# Tuning a minibinder against a PTS EIIA domain

The target is a PTS EIIA type-1 domain-containing protein from Oscillospiraceae: MNSQMKLFQKSQSAHVILAPQTGRAVALTEIPDPVFSGKVLGDGAAVIPCGSQVLAPVTGTVVQIASTLHAICMESDDGLDILIHLGLDTVNLKGRGFQCHVQTGQHVKAGTLLMEMDVEQIRSAGLNPVTLCIITNMECVRELTSYTGKTEAGNTVLLSYVRS

The starting design is a 64-residue minibinder: MYEEIKNWLKSSKNFDEFRYFFDELGEEKAKELFKKALREKLGKDKSDEEINEILERIKKIYFI

Here is the predicted structure of the unmutated complex.
Amino acid sequence: MNSQMKLFQKSQSAHVILAPQTGRAVALTEIPDPVFSGKVLGDGAAVIPCGSQVLAPVTGTVVQIASTLHAICMESDDGLDILIHLGLDTVNLKGRGFQCHVQTGQHVKAGTLLMEMDVEQIRSAGLNPVTLCIITNMECVRELTSYTGKTEAGNTVLLSYVRS
Amino acid sequence: MYEEIKNWLKSSKNFDEFRYFFDELGEEKAKELFKKALREKLGKDKSDEEINEILERIKKIYFI
């Protein structure tokens, strides 16, 4: 296998964050929450989900799972801190509609099932099920590109970045 | 504790740390220090009302 194949594989997998959910990716600035849309917690993108599964967007370690299961923090093997926030105001569900499939401290590969979320239960509660995928340590990132449109969980590139 | 709050805003965003700041300092002191740190992060052109609204949204994201 020649060096051309190594470069191709590196460019295809290096410095990407995969969509955690099947649905439609939208820019973070379109989210009806000024903390997210104003990038107060960091930069990233969002997915309007059409399925229940939330997959790891990166290979890394699950560093925290909110007690109400509405959010997961990961540290990628590349040193990024990733906040995966499931829906808006979903802390108010107190865990209802979420089923967690991982543990704090667990190392996972991109595409590993992290959580199942009941999108219809969230909507029935009058809440927005949009999922936020946020890099919270943006000082480690020089450039960030988001990709909008149709997503397949664990397959579609949501974000690509250049390390600082 | 102010330096820890600034560090939280810069990188960690840990849920247990966020709650801990409020438990240790009390509501009013934690809000005071968080608003100060948010103003430093977001710039001086934001009104006190805007900073307060941002903090209340962060509390809903991280708290409970």
């Amino acid at each position: 296998m020649n060096s051309q194949m190594k470069l191709f594989q590196k460019s295809q997998s290096a410095h990407v964050i995969l969509a955690p959910q099947t649905g439609r990716a939208v820019a973070l600035t379109e989210i009806p929450d000024p903390v997210f849309s104003g990038k107060v917690l960091g930069d990233g993108a969002a997915v309007i989900p059409c399925g229940s599964q939330v997959l790891a967007p990166v290979t890394g370690t699950v560093v925290q799972i909110a007690s109400t299961l509405h959010a997961i923090c990961m540290e990628s093997d590349d040193g990024l801190d990733i906040l995966i926030h499931l829906g808006l105001d979903t802390v108010n569900l107190k865990g209802r509609g979420f089923q967690c499939h991982v543990q704090t401290g667990q190392h996972v590969k991109a595409g590993t099932l992290l959580m199942e979320m009941d999108v219809e239960q969230i909507r029935s509660a009058g809440l927005n099920p949009v999922t936020l995928c946020i890099i919270t340590n943006m000082e480690c990132v020089r450039e960030l590109t988001s990709y909008t449109g149709k997503t397949e969980a664990g397959n579609t590139v949501l974000l690509s970045y250049v390390r600082s | 504790m102010y330096e820890e709050i600034k560090n939280w805003l810069k990188s960690s965003k840990n849920f247990d740390e966020f709650r801990y700041f409020f438990d240790e300092l009390g509501e009013e002191k934690a809000k005071e220090l968080f608003k100060k740190a948010l103003r430093e992060k977001l710039g001086k052109d934001k009104s006190d009302e805007e900073i307060n609204e941002i903090l209340e949204r962060i509390k809903k994201i991280y708290f409970i």

The site includes a hydrophobic patch formed by target V35, F36, V40 and L41, with acidic D33 and D89 nearby. The binder's fourth helix lies across this patch, while the stretch linking its first and second helices meets target Q64, D81 and T136.

All structures and binding outcomes here come from computation, not from experimental measurement. Each variant is made from the best design so far, called the incumbent, and compared with it. Mutations always refer to the binder.

## 1. F15Y

Binder F15, in helix 2, rests against target Q64, A66, A71, C73 and L83, and makes a backbone hydrogen bond to Q64. If it becomes tyrosine, what happens to predicted binding?

Result: Predicted binding stays about the same, and the incumbent remains. Y15 keeps only its packing against target Q64, which also loses hydrogen bonds from binder N14 and D16. Binder I61 gains contact with target H85, but the contacts do not readily explain why the losses cost so little.

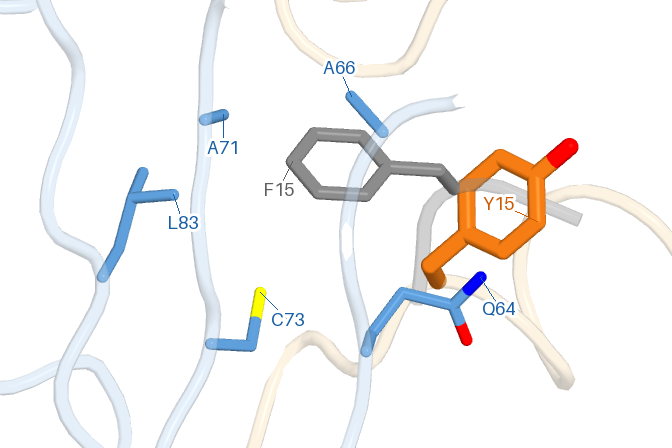
F15Y beside target Q64, A66, A71, C73 and L83, with the old side chain gray, the new one orange and target residues blue. In every panel, a dashed line is a polar contact in that particular model; a bond that most other predictions lack is treated as absent in the text.

## 2. F15L

Leucine puts a smaller, branched side chain where the F15 ring meets target A66, A71, C73 and L83. Does F15L reduce the predicted affinity?

Result: Yes, it reduces it in the model, and F15 stays. L15 touches only target Q64, without the backbone hydrogen bond. Hydrophobicity alone seems insufficient here, and the reach or flat shape of a ring may matter.

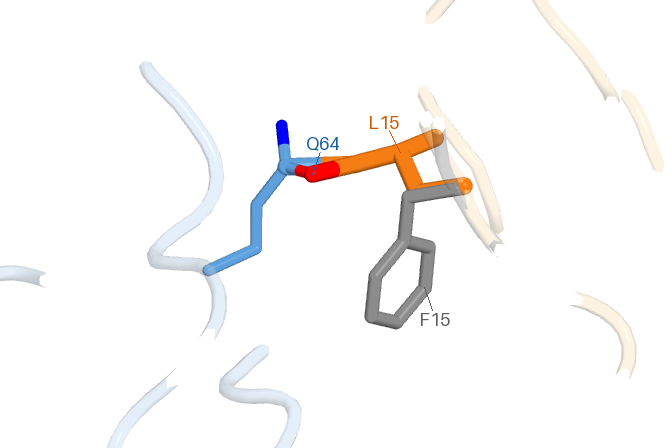
F15L beside target Q64, with the old binder laid onto the new pose.

## 3. K10S, S11G and F63E

Binder K10, in helix 1, lies against target E139. In the binder's loops, S11 hydrogen-bonds to target D81 and T136, while F63 only grazes target V91. True or false: with K10S, S11G and F63E, the binder is predicted to bind less well than the incumbent.

Result: False; it is predicted to bind better, and all three mutations carry forward. E63 hydrogen-bonds to the side chains and backbone of target S67 and T68, and sits against A66, S67 and H70. Binder S10 makes only faint contacts, and G11 keeps the backbone bond to target T136. A carboxylate suits a loop offering hydroxyl and amide donors, so E63 is a plausible contributor, though this variant does not isolate it.

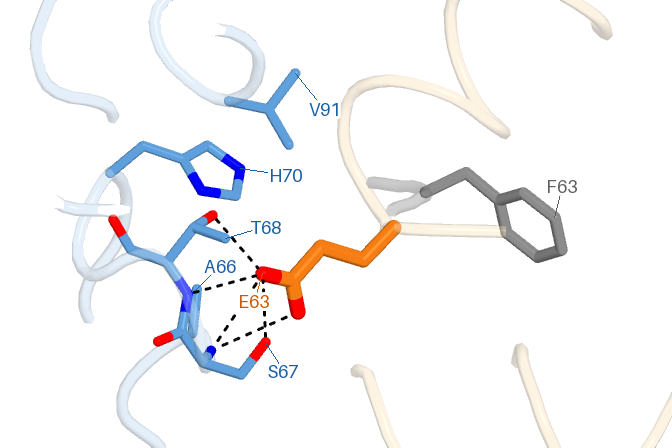
F63E with target A66, S67, T68, H70 and V91.

## 4. N14R, I54M and I61F

Binder loop residue N14 hydrogen-bonds to target Q64. In helix 4, I54 touches target V40, and I61 meets target V35, F36 and H85, with a backbone bond to H70. Do N14R, I54M and I61F bring about stronger predicted binding?

Result: No, predicted binding weakens, and the incumbent stands. R14 trades the Q64 bond for contact with target V63, and M54 adds target V35. F61 gains target D33 but loses H85. The ring may fit the patch less well than isoleucine, but any of the three mutations could be responsible.

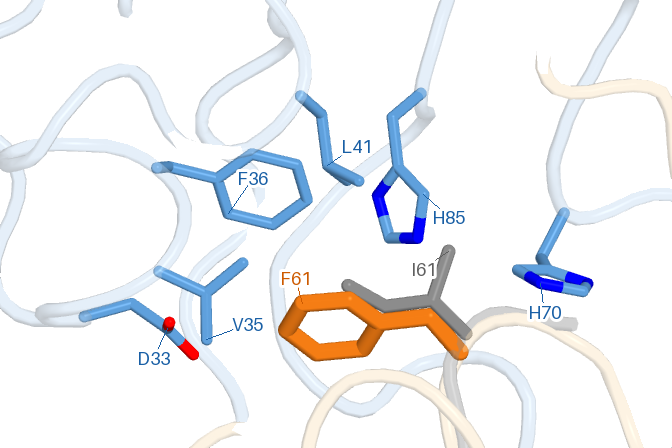
I61F among target D33, V35, F36, L41, H70 and H85.

## 5. Y62F

Binder Y62, in helix 4, leans on target L41, and phenylalanine removes only its hydroxyl. Is predicted binding diminished in the Y62F variant?

Result: No; predicted binding is enhanced, and this variant becomes the incumbent. F62 still contacts target L41. Binder S12 switches its backbone bond from target T136 to D81, and binder K13 loses its bonds to the target backbone. The contacts do not explain the gain, although a fully nonpolar ring may be easier to bury beside leucine.

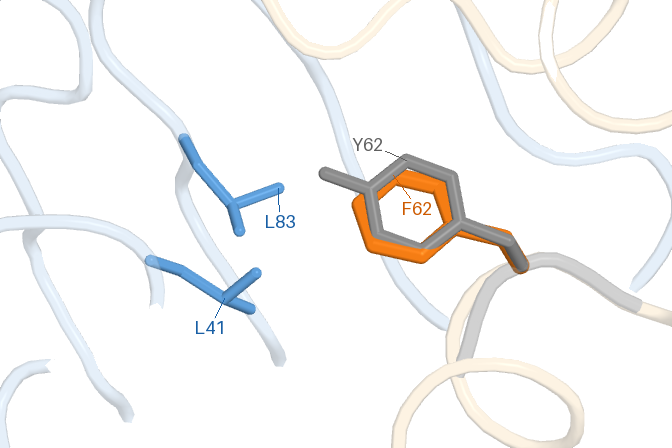
Y62F next to target L41 and L83.

## 6. E63G

Binder E63 hydrogen-bonds to target S67 and T68 and lies against H70. Suppose glycine takes its place: what happens to predicted binding?

Result: Predicted binding decreases, so E63 is kept. G63 loses those interactions and merely brushes target V91, while contacts around binder G11 and S12 rearrange. This single mutation supports the inference that the glutamate's hydrogen bonds help hold the complex together, although glycine's flexibility may add to the cost.

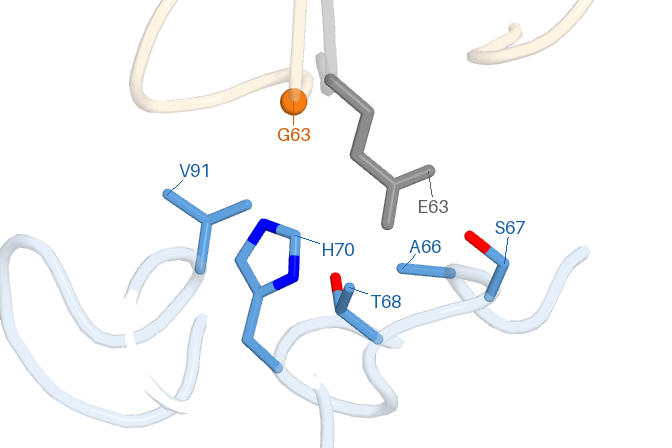
E63G near target A66, S67, T68, H70 and V91.

## 7. F15R

In the incumbent, F15 contacts target Q64, A66 and C73. Does replacing it with arginine reduce the predicted affinity?

Result: Yes, the computed affinity falls, and the mutation is dropped. R15 retains the backbone bond to target Q64 but none of the ring's packing. A flexible, charged side chain is probably a poor partner for the small, largely nonpolar target residues A66 and C73.

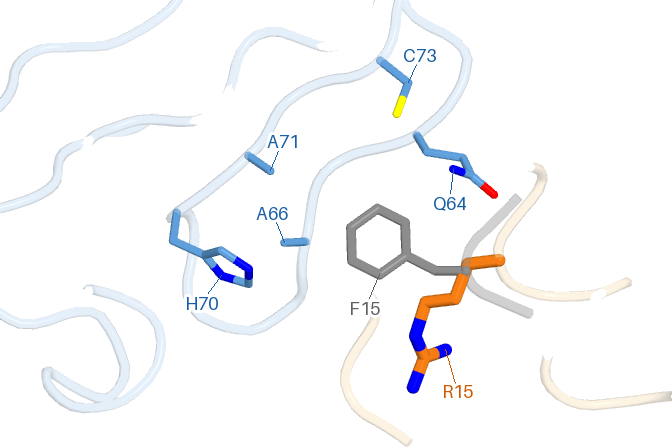
F15R with target Q64, A66, H70, A71 and C73.

## 8. F15Q

Glutamine offers a neutral amide where the F15 ring meets target Q64, A66 and C73. True or false: with F15Q, the modelled binder no longer binds as well as the incumbent.

Result: True, it is predicted to bind far less well, and F15 stays. Q15 adds a hydrogen bond to target Q64 but loses contact with A66 and C73. The new polar bond apparently cannot make up for removing the aromatic ring.

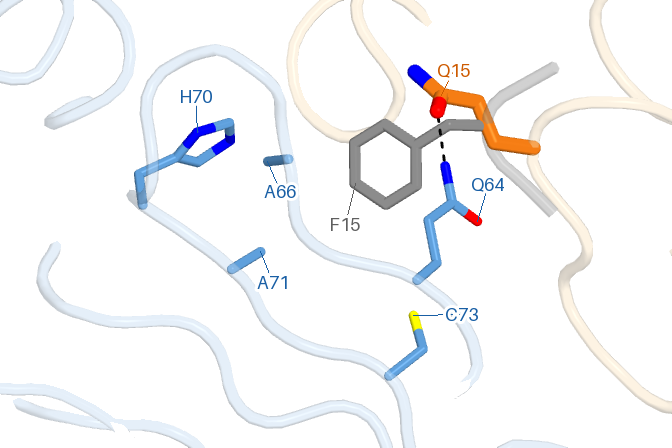
F15Q with target Q64, A66, H70, A71 and C73.

## 9. L9G

Binder L9, in helix 1, has only glancing contact with target V40. Does L9G bring about stronger predicted binding than the incumbent's?

Result: No, predicted binding weakens, and L9 is retained. G9 has no lasting contact with the target. Since leucine offers little direct contact to lose, the cause may lie within the binder: glycine tends to destabilize helices and has no side chain to support the fold.

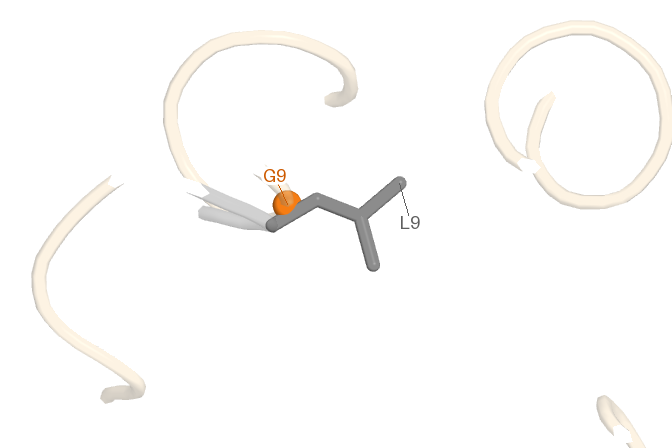
L9G, with no target residue close enough to be drawn.

## 10. D16M, L42V and I54V

Binder D16, in helix 2, now only skims target Q64. Binder L42, in a loop, and I54, in helix 4, both press on target V40. Is predicted binding diminished with D16M, L42V and I54V?

Result: Yes, it is greatly diminished in the model, and none of these mutations is kept. M16 remains marginal, and both valines still reach target V40, so the contacts do not account for so large a drop. Shortening both side chains around the same target residue may loosen the packing, but D16M could also contribute.

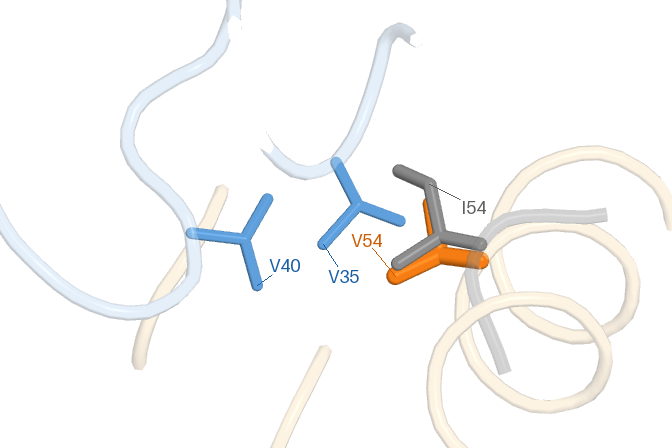
I54V beside target V35 and V40.

## 11. G11V, L42F and E63Q

Binder G11 makes a backbone bond to target T136, L42 touches target V40, and E63 bonds to target S67 and T68. With G11V, L42F and E63Q together, what happens to predicted binding?

Result: Predicted binding decreases, leaving the incumbent in place. V11 loses the backbone bond, while F42 still meets target V40. Q63 bonds to the side chains of target S67 and T68 but no longer to their backbone. An amide may satisfy that loop less fully than a carboxylate, though its effect cannot be separated from the other mutations.

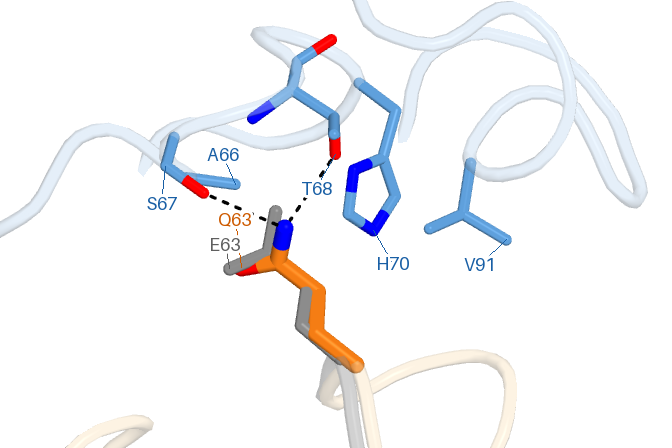
E63Q near target A66, S67, T68, H70 and V91.

## 12. K41R

Binder K41, in helix 3, scarcely reaches target V40. Does K41R, which preserves the positive charge, reduce the predicted affinity?

Result: No, it leaves the predicted affinity about as it is, and K41 stays. R41 gains a hydrogen bond to the backbone of target V40. Such a bond may bring little net benefit if it simply replaces one with water.

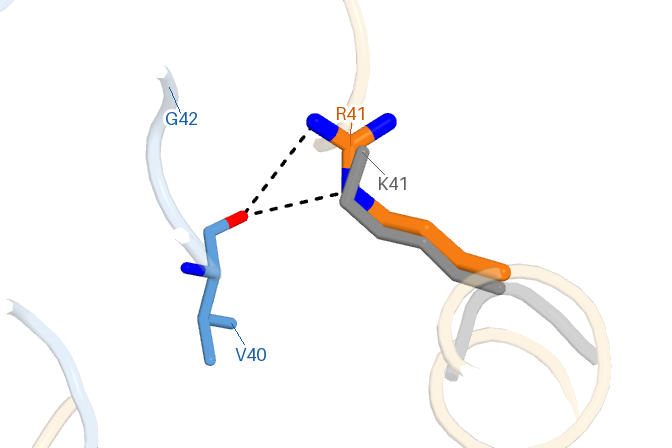
K41R beside target V40 and G42.

## 13. L42E, R57M and E63P

Binder R57, in helix 4, forms salt bridges with target D33 and D89 and touches P34. Binder L42 meets target V40, and E63 bonds to target S67 and T68. True or false: with L42E, R57M and E63P, predicted binding falls below the incumbent's.

Result: True, the variant is predicted to bind far less well and is set aside. M57 contacts target P34 and V35 but forms no salt bridges. P63 rests on target V91 without the glutamate's hydrogen bonds, and E42 puts a charge against nonpolar target V40. Each change is plausibly costly, and their shares are unknown.

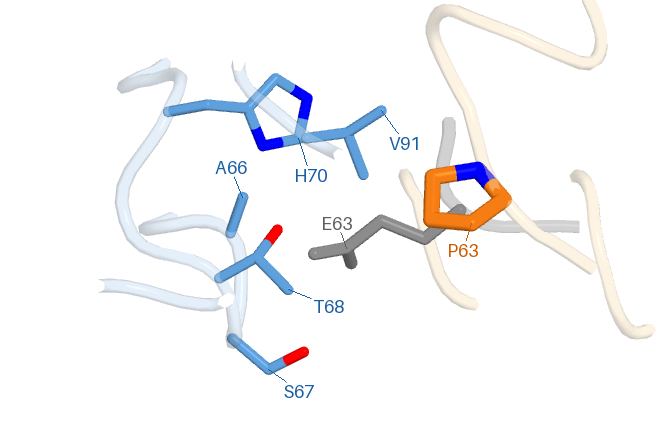
E63P with target A66, S67, T68, H70 and V91.

## 14. F15M, L38K and R57Y

Binder F15 contacts target Q64, A66 and C73. L38, in the binder's third helix, grazes target V40, and R57 pairs with target D33 and D89. Do F15M, L38K and R57Y bring about stronger predicted binding?

Result: No, predicted binding weakens greatly, and the incumbent holds. The binder cannot be placed reliably on the target, so its new contacts are unknown. Losing the ring at 15, removing the charge at 57 and putting lysine at a possibly structural position could all contribute.

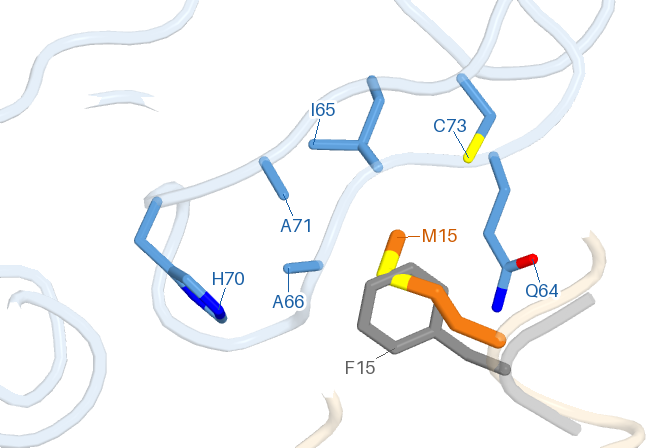
F15M, in an uncertain pose, with target Q64, I65, A66, H70, A71 and C73.

## 15. L42M

Binder L42 lies against target V40, and methionine is a more flexible side chain of similar size. Is predicted binding diminished in the L42M variant?

Result: No, it is essentially undiminished in the model, though without a clear gain L42 stays. M42 keeps the contact, and binder I54 additionally reaches target P34 and V35. Either nonpolar side chain seems able to cover the target's valine.

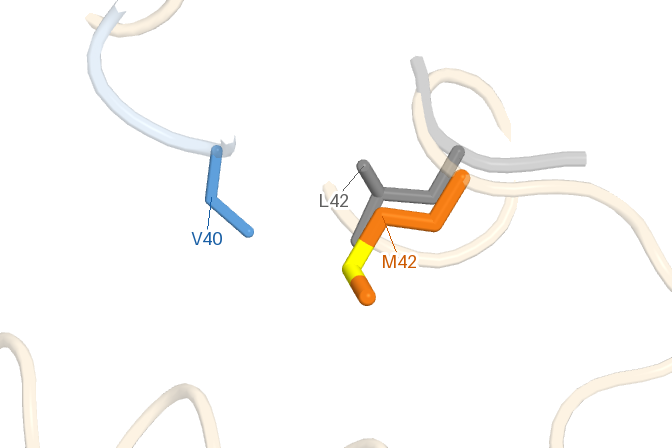
L42M next to target V40.

## 16. K13H

Binder K13, in the loop before helix 2, lies along target L41 and T136. If it becomes histidine, what happens to predicted binding?

Result: Predicted binding decreases, and K13 is kept. H13 touches the same residues, while binder S12 loses its backbone bond to target D81. The contacts offer little explanation, though lysine's flexibility or its positive charge may suit this part of the target better.

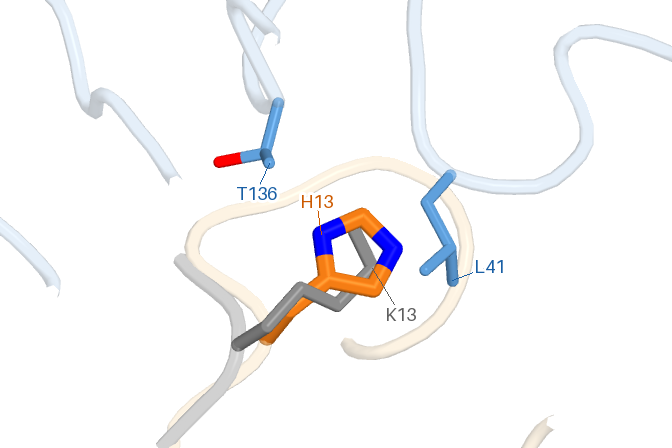
K13H beside target L41 and T136.

## 17. S12R

Binder loop residue S12 sits against target D81 and makes a backbone hydrogen bond to it. Does S12R reduce the predicted affinity?

Result: No, it raises the predicted affinity, and this variant becomes the incumbent. R12 forms salt bridges with target E75 and D81. Binder K13 gains a backbone bond to target Q64, while F15 stops packing against that residue. The likely benefit is a long, positive side chain that pairs with acidic groups as serine cannot.

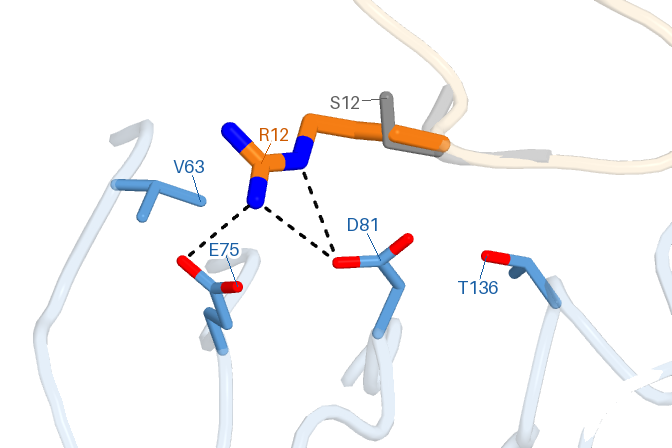
S12R with target V63, E75, D81 and T136.

## The final design and what the target favors

The best design overall is: MYEEIKNWLSGRKNFDEFRYFFDELGEEKAKELFKKALREKLGKDKSDEEINEILERIKKIFEI

It carries K10S, S11G, S12R, Y62F and F63E. It is predicted to bind far better than the starting design, and its interface is modelled with confidence.

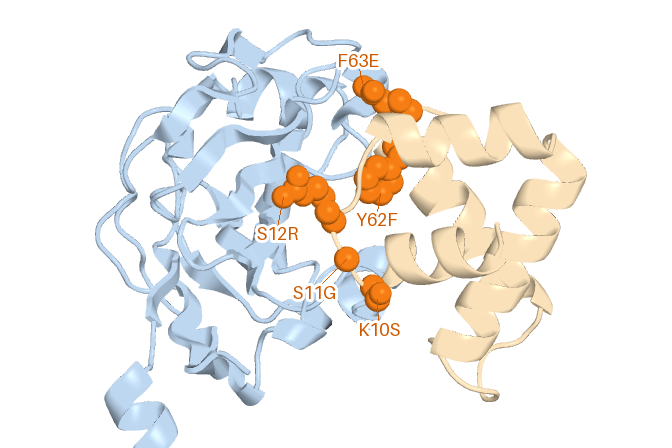
The whole final complex, with the target pale blue, the binder pale orange and side chains that differ from the start as orange spheres.

The predictions favor a nonpolar center flanked by well-matched polar contacts. Binder L42, I54, I58, I61 and F62 cover the patch at target V35, F36, V40 and L41. Phenylalanine is preferred to tyrosine at binder position 62, and methionine is tolerated at 42. At 15, the predictions favor an aromatic ring: tyrosine roughly matches phenylalanine, whereas leucine, arginine and especially glutamine fall short.

Around that center, they favor arginine at 12 for target E75 and D81, glutamate at 63 for target S67 and T68, and lysine over histidine at 13. Binder R57 and K60 pair with target D33 and D89, respectively, in the final model, although no variant tests either alone.

The predictions argue against glycine at 9 or 63. More tentatively, since the evidence comes from combined mutations, they disfavor shrinking or charging the side chains around target V40 and removing the positive charge at binder position 57.